# Mutating a Minibinder Against a KY-like Immunoglobulin-like Domain

The target was a KY-like immunoglobulin-like domain-containing protein from Autobranchia, possibly a single domain of it: MAGKKPEIPEGYLGPQEKWNELGLKSMTHPNPEIIARDNHLKIEIESSMTHIKFTYQLIHCISEKEYSEYVFAQMKEGIIHVLVHMPETGYYKLQLYALPSADESKSLPNVFNYLIRCTTAAQTVHPFPKHYAQWKDGCFLHEPLVLHSNSNLTNINWRVNVPHANAVAVVVDEEWFHFENRGGPVWVAKFSLDKYRGSNSKVKLSANFQGDEESKFSTMLEFTI

The starting design was a minibinder of 63 residues: MSSRYSENSPAGREFRRALRRYQAAVRANGGRPTPAARRRLFRELRAIYRRYPDFRVLEEDFR

A model of the two together, with the target as the first chain:
């Protein structure tokens, strides 16, 4: 099962130097030690800053495996939504990093660290999509949050907010699946990717943004199936 | 007066070396990164993260 609790250096857990300066507050998990009785965890962090860049690292303590592909964070209405899917039981370190978007630094300071004890692996886990630089402020993925070779790939429902886009599409190999605008930043689509099951294909959620050449689509998220 | 900024840290220096190698590979390929150059950069980043647990970059900037 979990095995031995890791030795934690003094001062490691919880807020770090810049947490308060950046106006961050954990709404759901202010205690940096979490007992997770479900291997799917959602953490919500309030940010008083409108334009903040953030990232994370998830480390399984005993194995030292990095599972950061099993974390997905996105911001909506001043809340950073952090999804954490843990593939194994045991202790994890979840390290959060943040910096104001206007800061040109390529490195982000550590702002908060969690120790998570995952007591079950009852739900299957799969990697979340990878962010690309064009996944900008205001973008928010409603569904699907994961895709994989064992997903139901028939009639996949897509719903995503992409502000300032003229067009949104999923591109798989050379095939394009265009989205319909539902008003404002909301884009939807429904299509099958069943023919790509088991192909290890990259599924690229992409957009043509206002101000770009009409034929220019930029990748925002990438799934693997 | 001590430095708290990552660019002056040992991790920041290691990152700048890795980034210079990456940028040189991009220039050698007509300004476009190759899959091999990206894989090398991310391998080096993972090594830096293991040595310096408080160091992290925004990885989407390099995809």

The site combined target strands, bearing Lys53, Tyr56, Gln57 and Tyr97, with target loops, bearing Glu66, Lys106 to Leu108, and Lys130 to Ala133. The binder laid its C-terminal tail, Pro53 to Arg63, across this surface, while Phe15 in its first helix rested against target Lys106.

All structures and outcomes described here were computed, and none was checked by experiment. Each design was built from, and compared with, the best one so far, called the working design.

## The terminal loops and the second helix

Swapping in Y5F, E7D and F62Y together gave a stronger predicted binder. Binder Glu7 had made no lasting contact, whereas the shorter Asp7 lay against target Ser105 and Lys106, hydrogen-bonding to the serine and to the lysine backbone. Binder Leu19 also came to rest on that lysine. Position 5 still had no steady partner, and binder Tyr62 only grazed target Lys106. The contacts pointed toward Asp7, but the three effects could not be separated. All three mutations entered the working design.

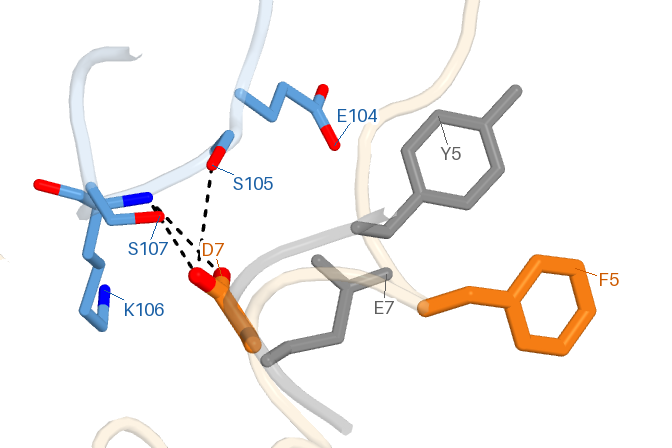
E7D and Y5F with target Glu104 to Ser107, showing old side chains in gray, new ones in orange and target residues in blue. Only one of the repeated predictions is pictured each time, with dashes for its possible hydrogen bonds; the discussion ignores those that don't recur across predictions.

For predicted binding, E44D was inconsequential. This position in the binder's second helix had no steady contact with the target as either glutamate or aspartate, so shortening the side chain while keeping its charge probably disturbed little. The working design retained Glu44.

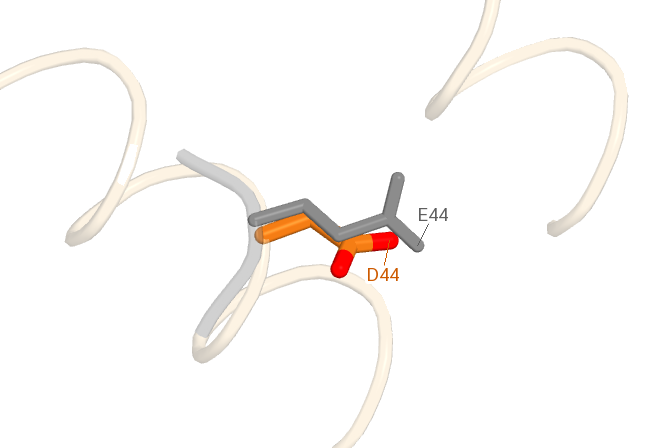
E44D, with no target residue near enough to be drawn.

## The tail across the strands and loops

The computed verdict on P53Y was that it strongly destabilized binding. Binder Pro53, at the start of the tail, had only brushed target Tyr97, yet with tyrosine there the binder could not be placed reliably. So slight a contact did not explain the loss. Proline restricts the backbone and may have helped direct the tail toward the site. It was kept.

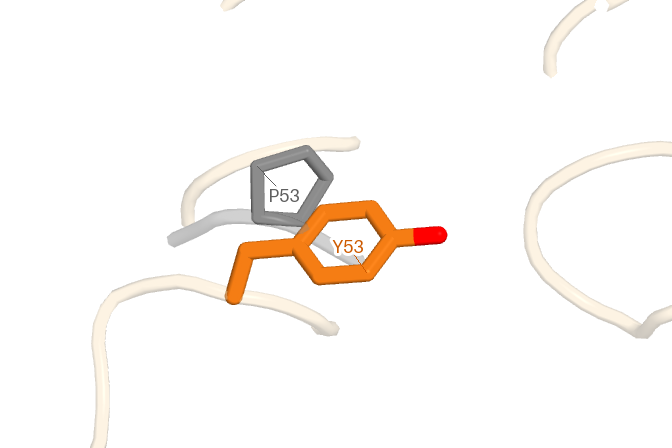
P53Y on the binder, with no target residue within drawing range.

With the mutation E60L, predicted binding suffered severely. Binder Glu60, farther along the tail, had lain against target His131 and Tyr132, and the leucine variant had no dependable position on the target. Exchanging a carboxylate for a branched hydrocarbon may have been a poor match for this partly polar loop. The mutation was discarded.

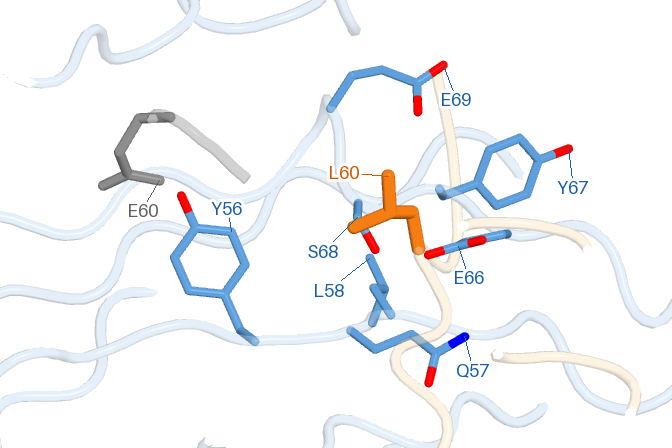
E60L overlaid on the earlier pose, with target Tyr56 to Leu58 and Glu66 to Glu69.

With D54L, the modelled complex seemed more tightly bound. Binder Asp54 had scarcely reached target Tyr97, but Leu54 formed a backbone hydrogen bond to it, and binder Val57 settled against target Ser107. Binder Asp7 meanwhile lost its contacts with target Ser105 and its bond to the Lys106 backbone. Because a leucine side chain cannot hydrogen-bond, its benefit was probably indirect: replacing the charged group may have let the main chain sit better against the strand. D54L was carried forward.

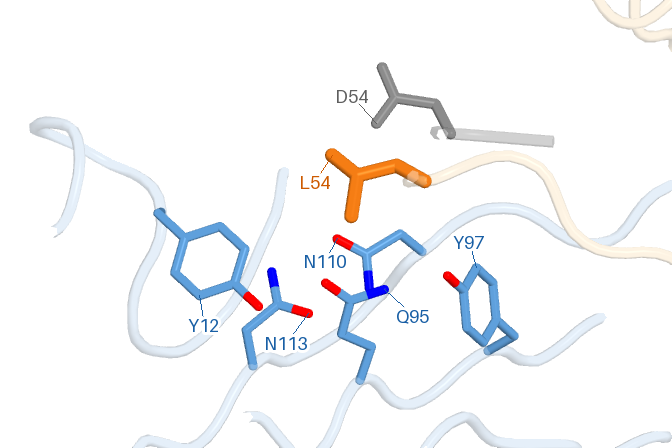
D54L among target Tyr12, Gln95, Tyr97, Asn110 and Asn113.

Introducing D7E, L54D and R56P together left a far weaker predicted binder. In the working design, Asp7 had hydrogen-bonded to target Ser107, and Leu54 to target Tyr97. Binder Arg56 had stretched along target Gln57 and Tyr97, formed a salt bridge with target Glu66, and bonded to the backbones of target Tyr56 and Leu108. The variant could not be positioned with any certainty. Proline lacks both arginine's charge and a backbone amide hydrogen, which made it a plausible cause, though the two reversions could also have contributed. None of the three was kept.

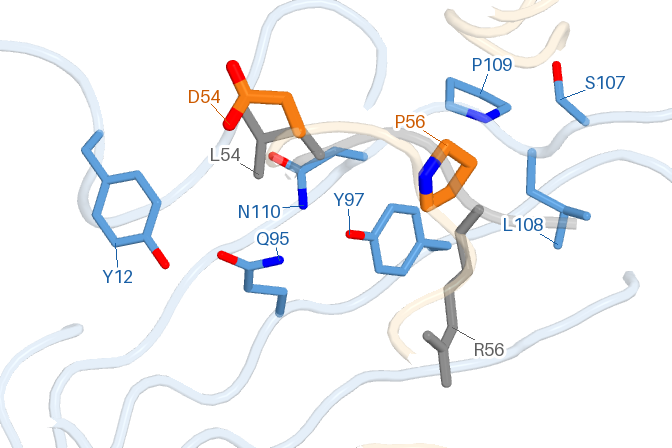
R56P and L54D overlaid on the earlier pose, with target residues including Gln95, Tyr97 and Leu108.

For modelled binding, R56N alone was very harmful. The binder shifted, and its Asn56 lay against target Trp176 and Phe217 in place of the arginine's partners. Asparagine is polar but short and neutral, so it presumably could not both span target Tyr97 and pair with target Glu66. Arg56 stayed, and appeared to be an anchor for the tail.

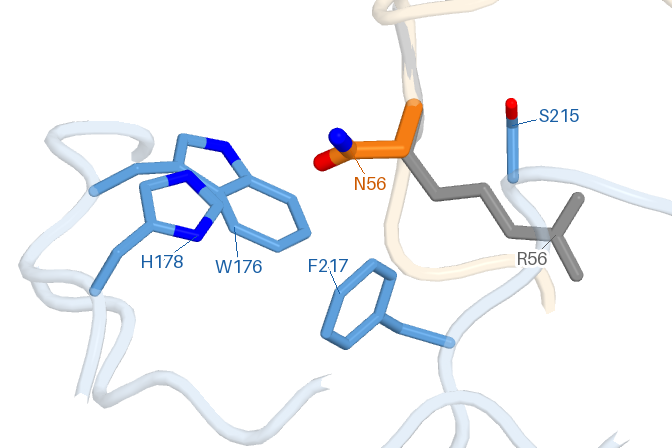
R56N with target Trp176, His178, Ser215 and Phe217, the earlier binder overlaid on the variant.

E60H was judged destabilizing for predicted binding. Binder Glu60 had rested on target His131, Tyr132 and Ala133. Histidine kept the first two contacts and made a main-chain hydrogen bond with the third. Near the N-terminus, binder Phe5 and Asp7 gained contacts with target Ser105 to Ser107, but binder Val57 and Leu58 lost their hold on target Ser107 and Leu108, respectively. Packing in the middle of the tail may have been worth more than the added hydrogen bonds. Glu60 was retained.

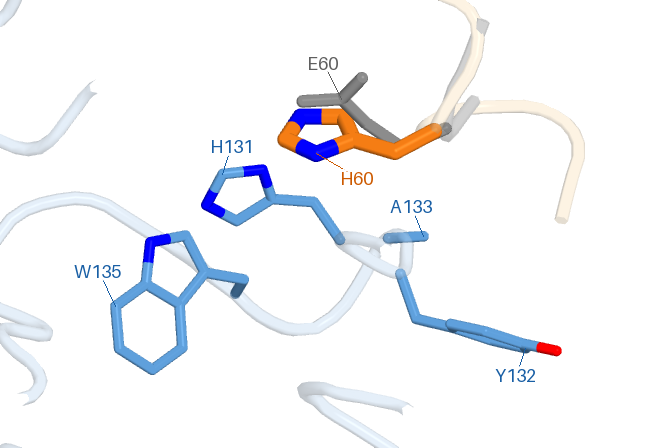
E60H beside target His131, Tyr132, Ala133 and Trp135.

In the case of L54Y, computed binding suffered. Binder Tyr54 reached target Tyr12 and Gln95, and binder Glu60 gained a main-chain bond with target Ala133, but the backbone hydrogen bond from position 54 to target Tyr97 disappeared. Accommodating the larger ring probably drew the backbone out of the position it held with leucine. The working design kept Leu54.

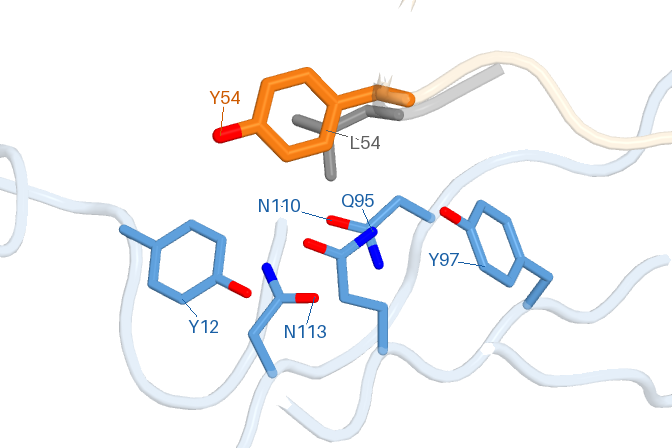
L54Y among target Tyr12, Gln95, Tyr97, Asn110 and Asn113.

## The two ends of the binder and the target loops

With F5R, the complex seemed about as tightly bound in the prediction. By this stage Phe5, in the binder's N-terminal loop, lay against target Leu99 and made a backbone hydrogen bond to target Asp103. Arg5 had no lasting contact, and binder Val57 also lost its packing on target Ser107. The contacts did not explain why these losses cost so little, but the ring at position 5 appeared dispensable. With nothing gained, Phe5 remained.

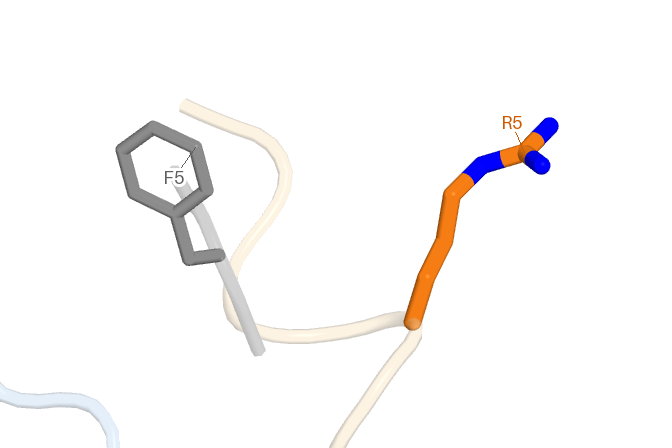
F5R, the earlier binder overlaid on the variant, with no target residue close enough to show.

Swapping in V57S left a much weaker binder by prediction. Val57, in the middle of the binder's tail, had nestled against target Lys106 and Ser107, and the serine variant found no reliable placement. Valine offers a nonpolar surface, and its branching favors an extended backbone. A small, polar serine would weaken both properties, either of which might have mattered beside the binder's Arg56. Valine was kept.

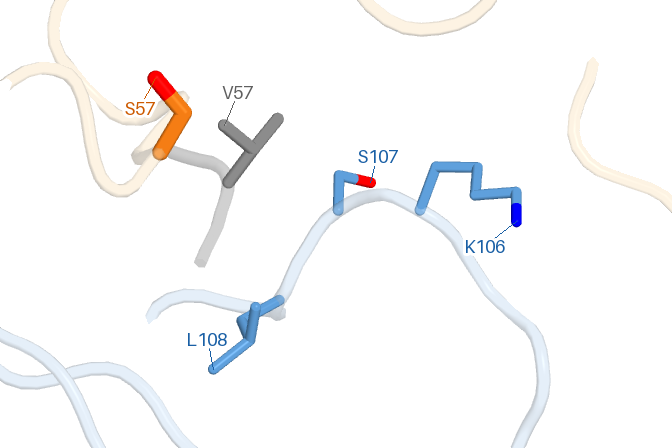
V57S overlaid on the earlier pose, with target Lys106, Ser107 and Leu108.

For expected binding, R63M made little difference. The binder's C-terminal arginine had lain along target Lys130 and Tyr132 and hydrogen-bonded to the backbone of target His131. Methionine lost the bond but preserved the packing, suggesting that a long, flexible side chain was sufficient here without a charge. The mutation was not adopted.

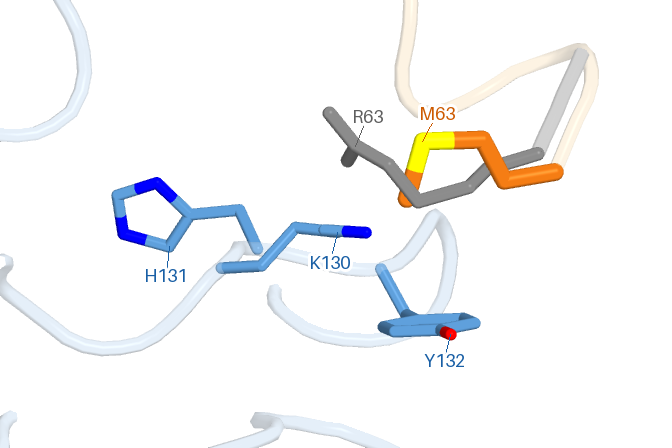
R63M beside target Lys130, His131 and Tyr132.

E60L, tried now in the working design that carried Leu54, was computed to be strongly destabilizing for binding. Glutamate had rested against target His131 to Ala133, and with leucine the binder again had no trustworthy pose. Since histidine had done less damage, the position seemed to prefer a polar residue, with glutamate the best of those tried. Glu60 stayed.

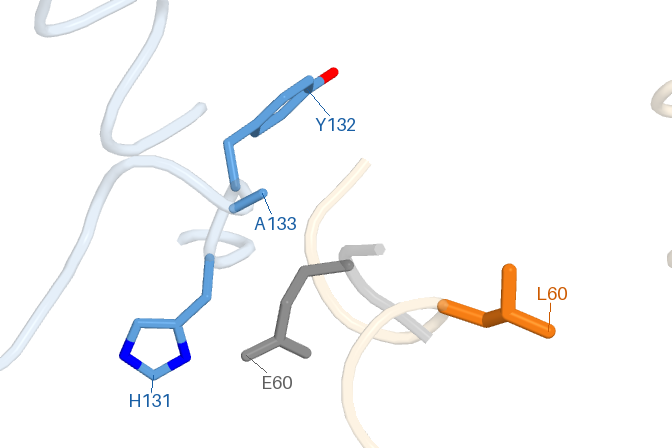
E60L overlaid on the earlier pose, with target His131, Tyr132 and Ala133.

## The N-terminal loop and the first helix

When F5D, D7T and F15Q were combined, predicted binding suffered greatly. Binder Phe5 had engaged target Leu99 and Asp103, binder Asp7 had bonded to target Ser107, and binder Phe15 had leaned on target Lys106. After the mutations, the binder's placement was uncertain. An aromatic ring can cover the hydrocarbon stem of a lysine, and position 5 had already tolerated losing its ring, so F15Q was a reasonable suspect. However, an aspartate near target Asp103, or the loss of binder Asp7, could also have been responsible. All three mutations were dropped.

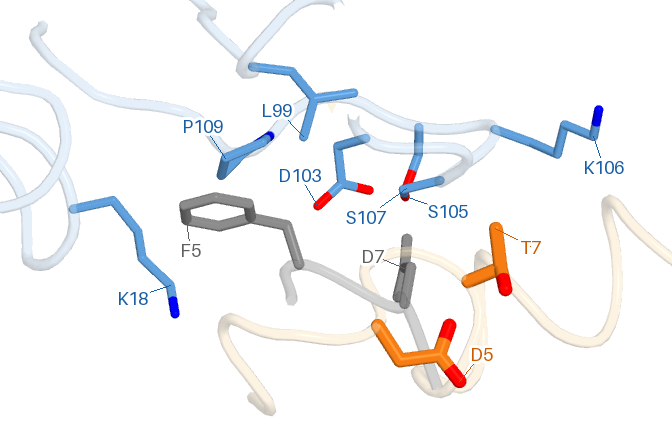
F5D and D7T overlaid on the earlier pose, with target residues including Leu99, Asp103, Lys106 and Ser107.

With Y22W, the predicted complex seemed more tightly bound. Neither tyrosine nor tryptophan at this position in the first helix made steady contact with the target, so direct contacts did not account for the gain. The larger ring might have improved packing within the binder itself. Y22W joined the working design.

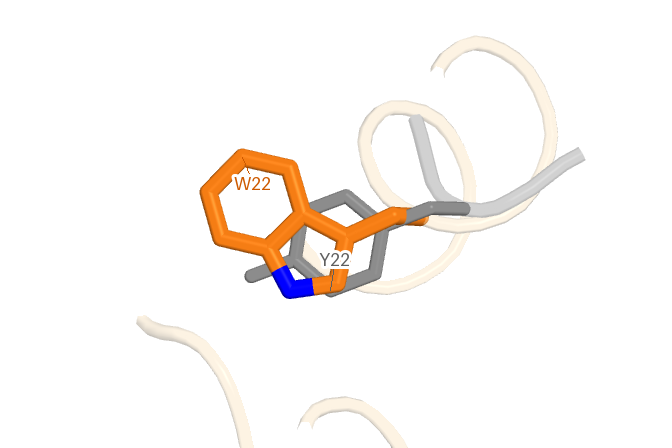
Y22W, with no target residue near enough to appear.

## The tail over the target strands

Restoring aspartate with L54D left a far weaker predicted binder. The backbone hydrogen bond to target Tyr97 dwindled to a glancing contact. At the N-terminus, binder Ser3 and Arg4 lost the hydrogen bonds they had been making to target Asp103, and Arg4 lost a salt bridge with target Glu21. New contacts from binder Phe5, Arg56 and Glu60 to target Ser107, Thr55 and Ala133, respectively, did not compensate. Aspartate and tyrosine had both forfeited the Tyr97 bond, supporting the inference that leucine helped seat this stretch of backbone. Leu54 was retained.

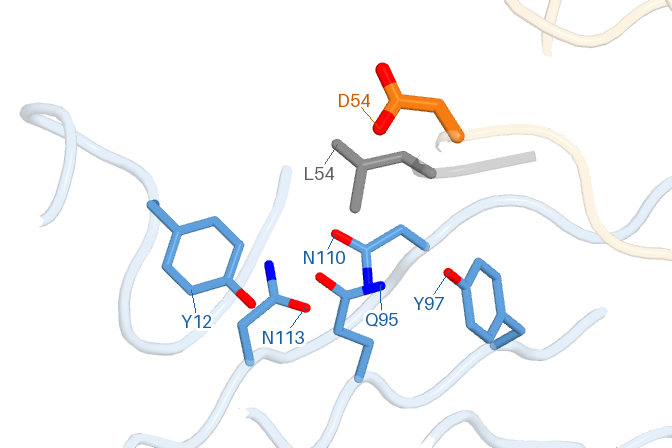
L54D among target Tyr12, Gln95, Tyr97, Asn110 and Asn113.

For computed binding, L58D was highly detrimental. Binder Leu58 had fitted against target Lys53 and Leu108, whose hydrocarbon portions suit a nonpolar partner. The variant took a different pose, in which its Asp58 met target Tyr132 and Thr219 and formed a salt bridge with target Lys204, close to the like charge of target Glu222. The original patch probably could not accommodate a carboxylate, despite its lysine. The mutation was rejected.

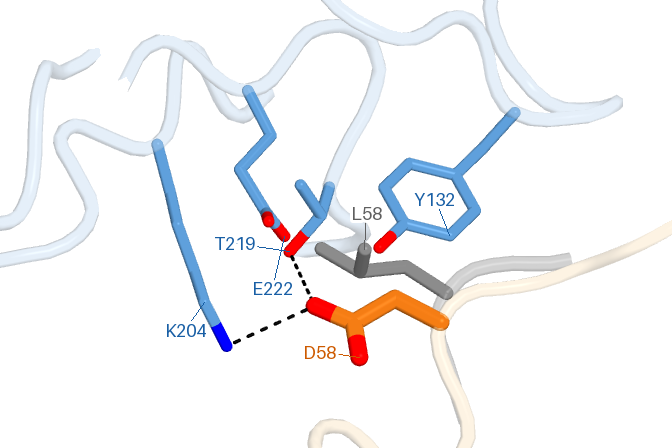
L58D with target Tyr132, Lys204, Thr219 and Glu222, the earlier binder overlaid on the variant.

The prediction for L58S was a large destabilization of binding. Binder Ser58 only skimmed target Lys53, Lys106 and Leu108, the pose shifted, and binder Ser3 and Arg4 lost their polar links to the target. Because serine is neutral, charge alone could not explain both results at position 58. The likelier common cause was the loss of leucine's nonpolar bulk, and Leu58 was kept.

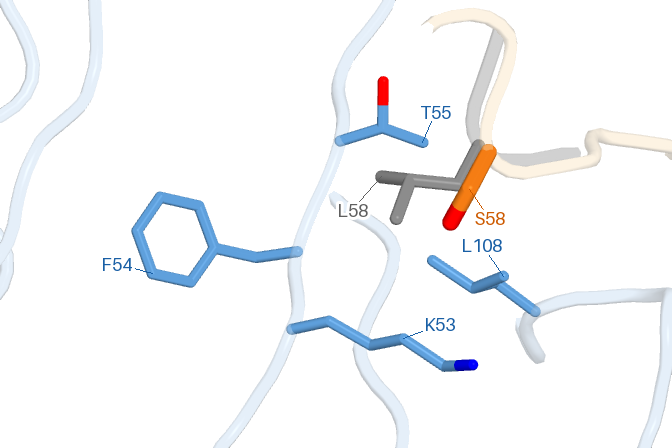
L58S beside target Lys53, Phe54, Thr55 and Leu108.

## The interface as a whole

The best design carried Y5F, E7D, Y22W, D54L and F62Y, and was predicted to bind far better than the starting design, with a confidently modelled interface. Its sequence was: MSSRFSDNSPAGREFRRALRRWQAAVRANGGRPTPAARRRLFRELRAIYRRYPLFRVLEEDYR

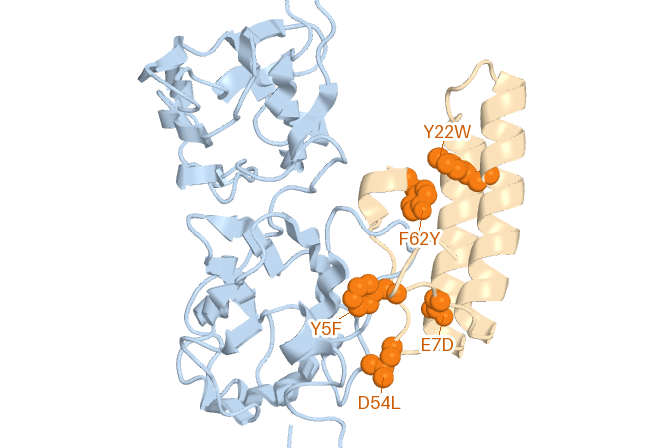
The whole final complex, with the target in pale blue, the binder in pale orange and side chains that differ from the start as orange spheres.

The predictions favored a binder held chiefly by its C-terminal tail. Position 56 called for arginine, long enough to lie along target Gln57 and Tyr97 and charged to pair with target Glu66. Nonpolar residues did best around it: leucine at 54, with its backbone bonded to target Tyr97, valine at 57 against target Ser107, and leucine at 58 against target Lys53 and Leu108. Proline was preferred at 53, and glutamate at 60 beside target His131 to Ala133.

Outside the tail, the predictions favored tryptophan at binder position 22. They were also consistent with keeping binder Asp7 and Phe15 against the target's Lys106 loop, although neither was tested alone. Binder positions 5, 44 and 63 each tolerated a substitution. The changes to avoid, as modelled, were a short neutral residue at 56, small polar residues at 57 or 58, aspartate or tyrosine at 54, tyrosine at 53, and leucine or histidine at 60.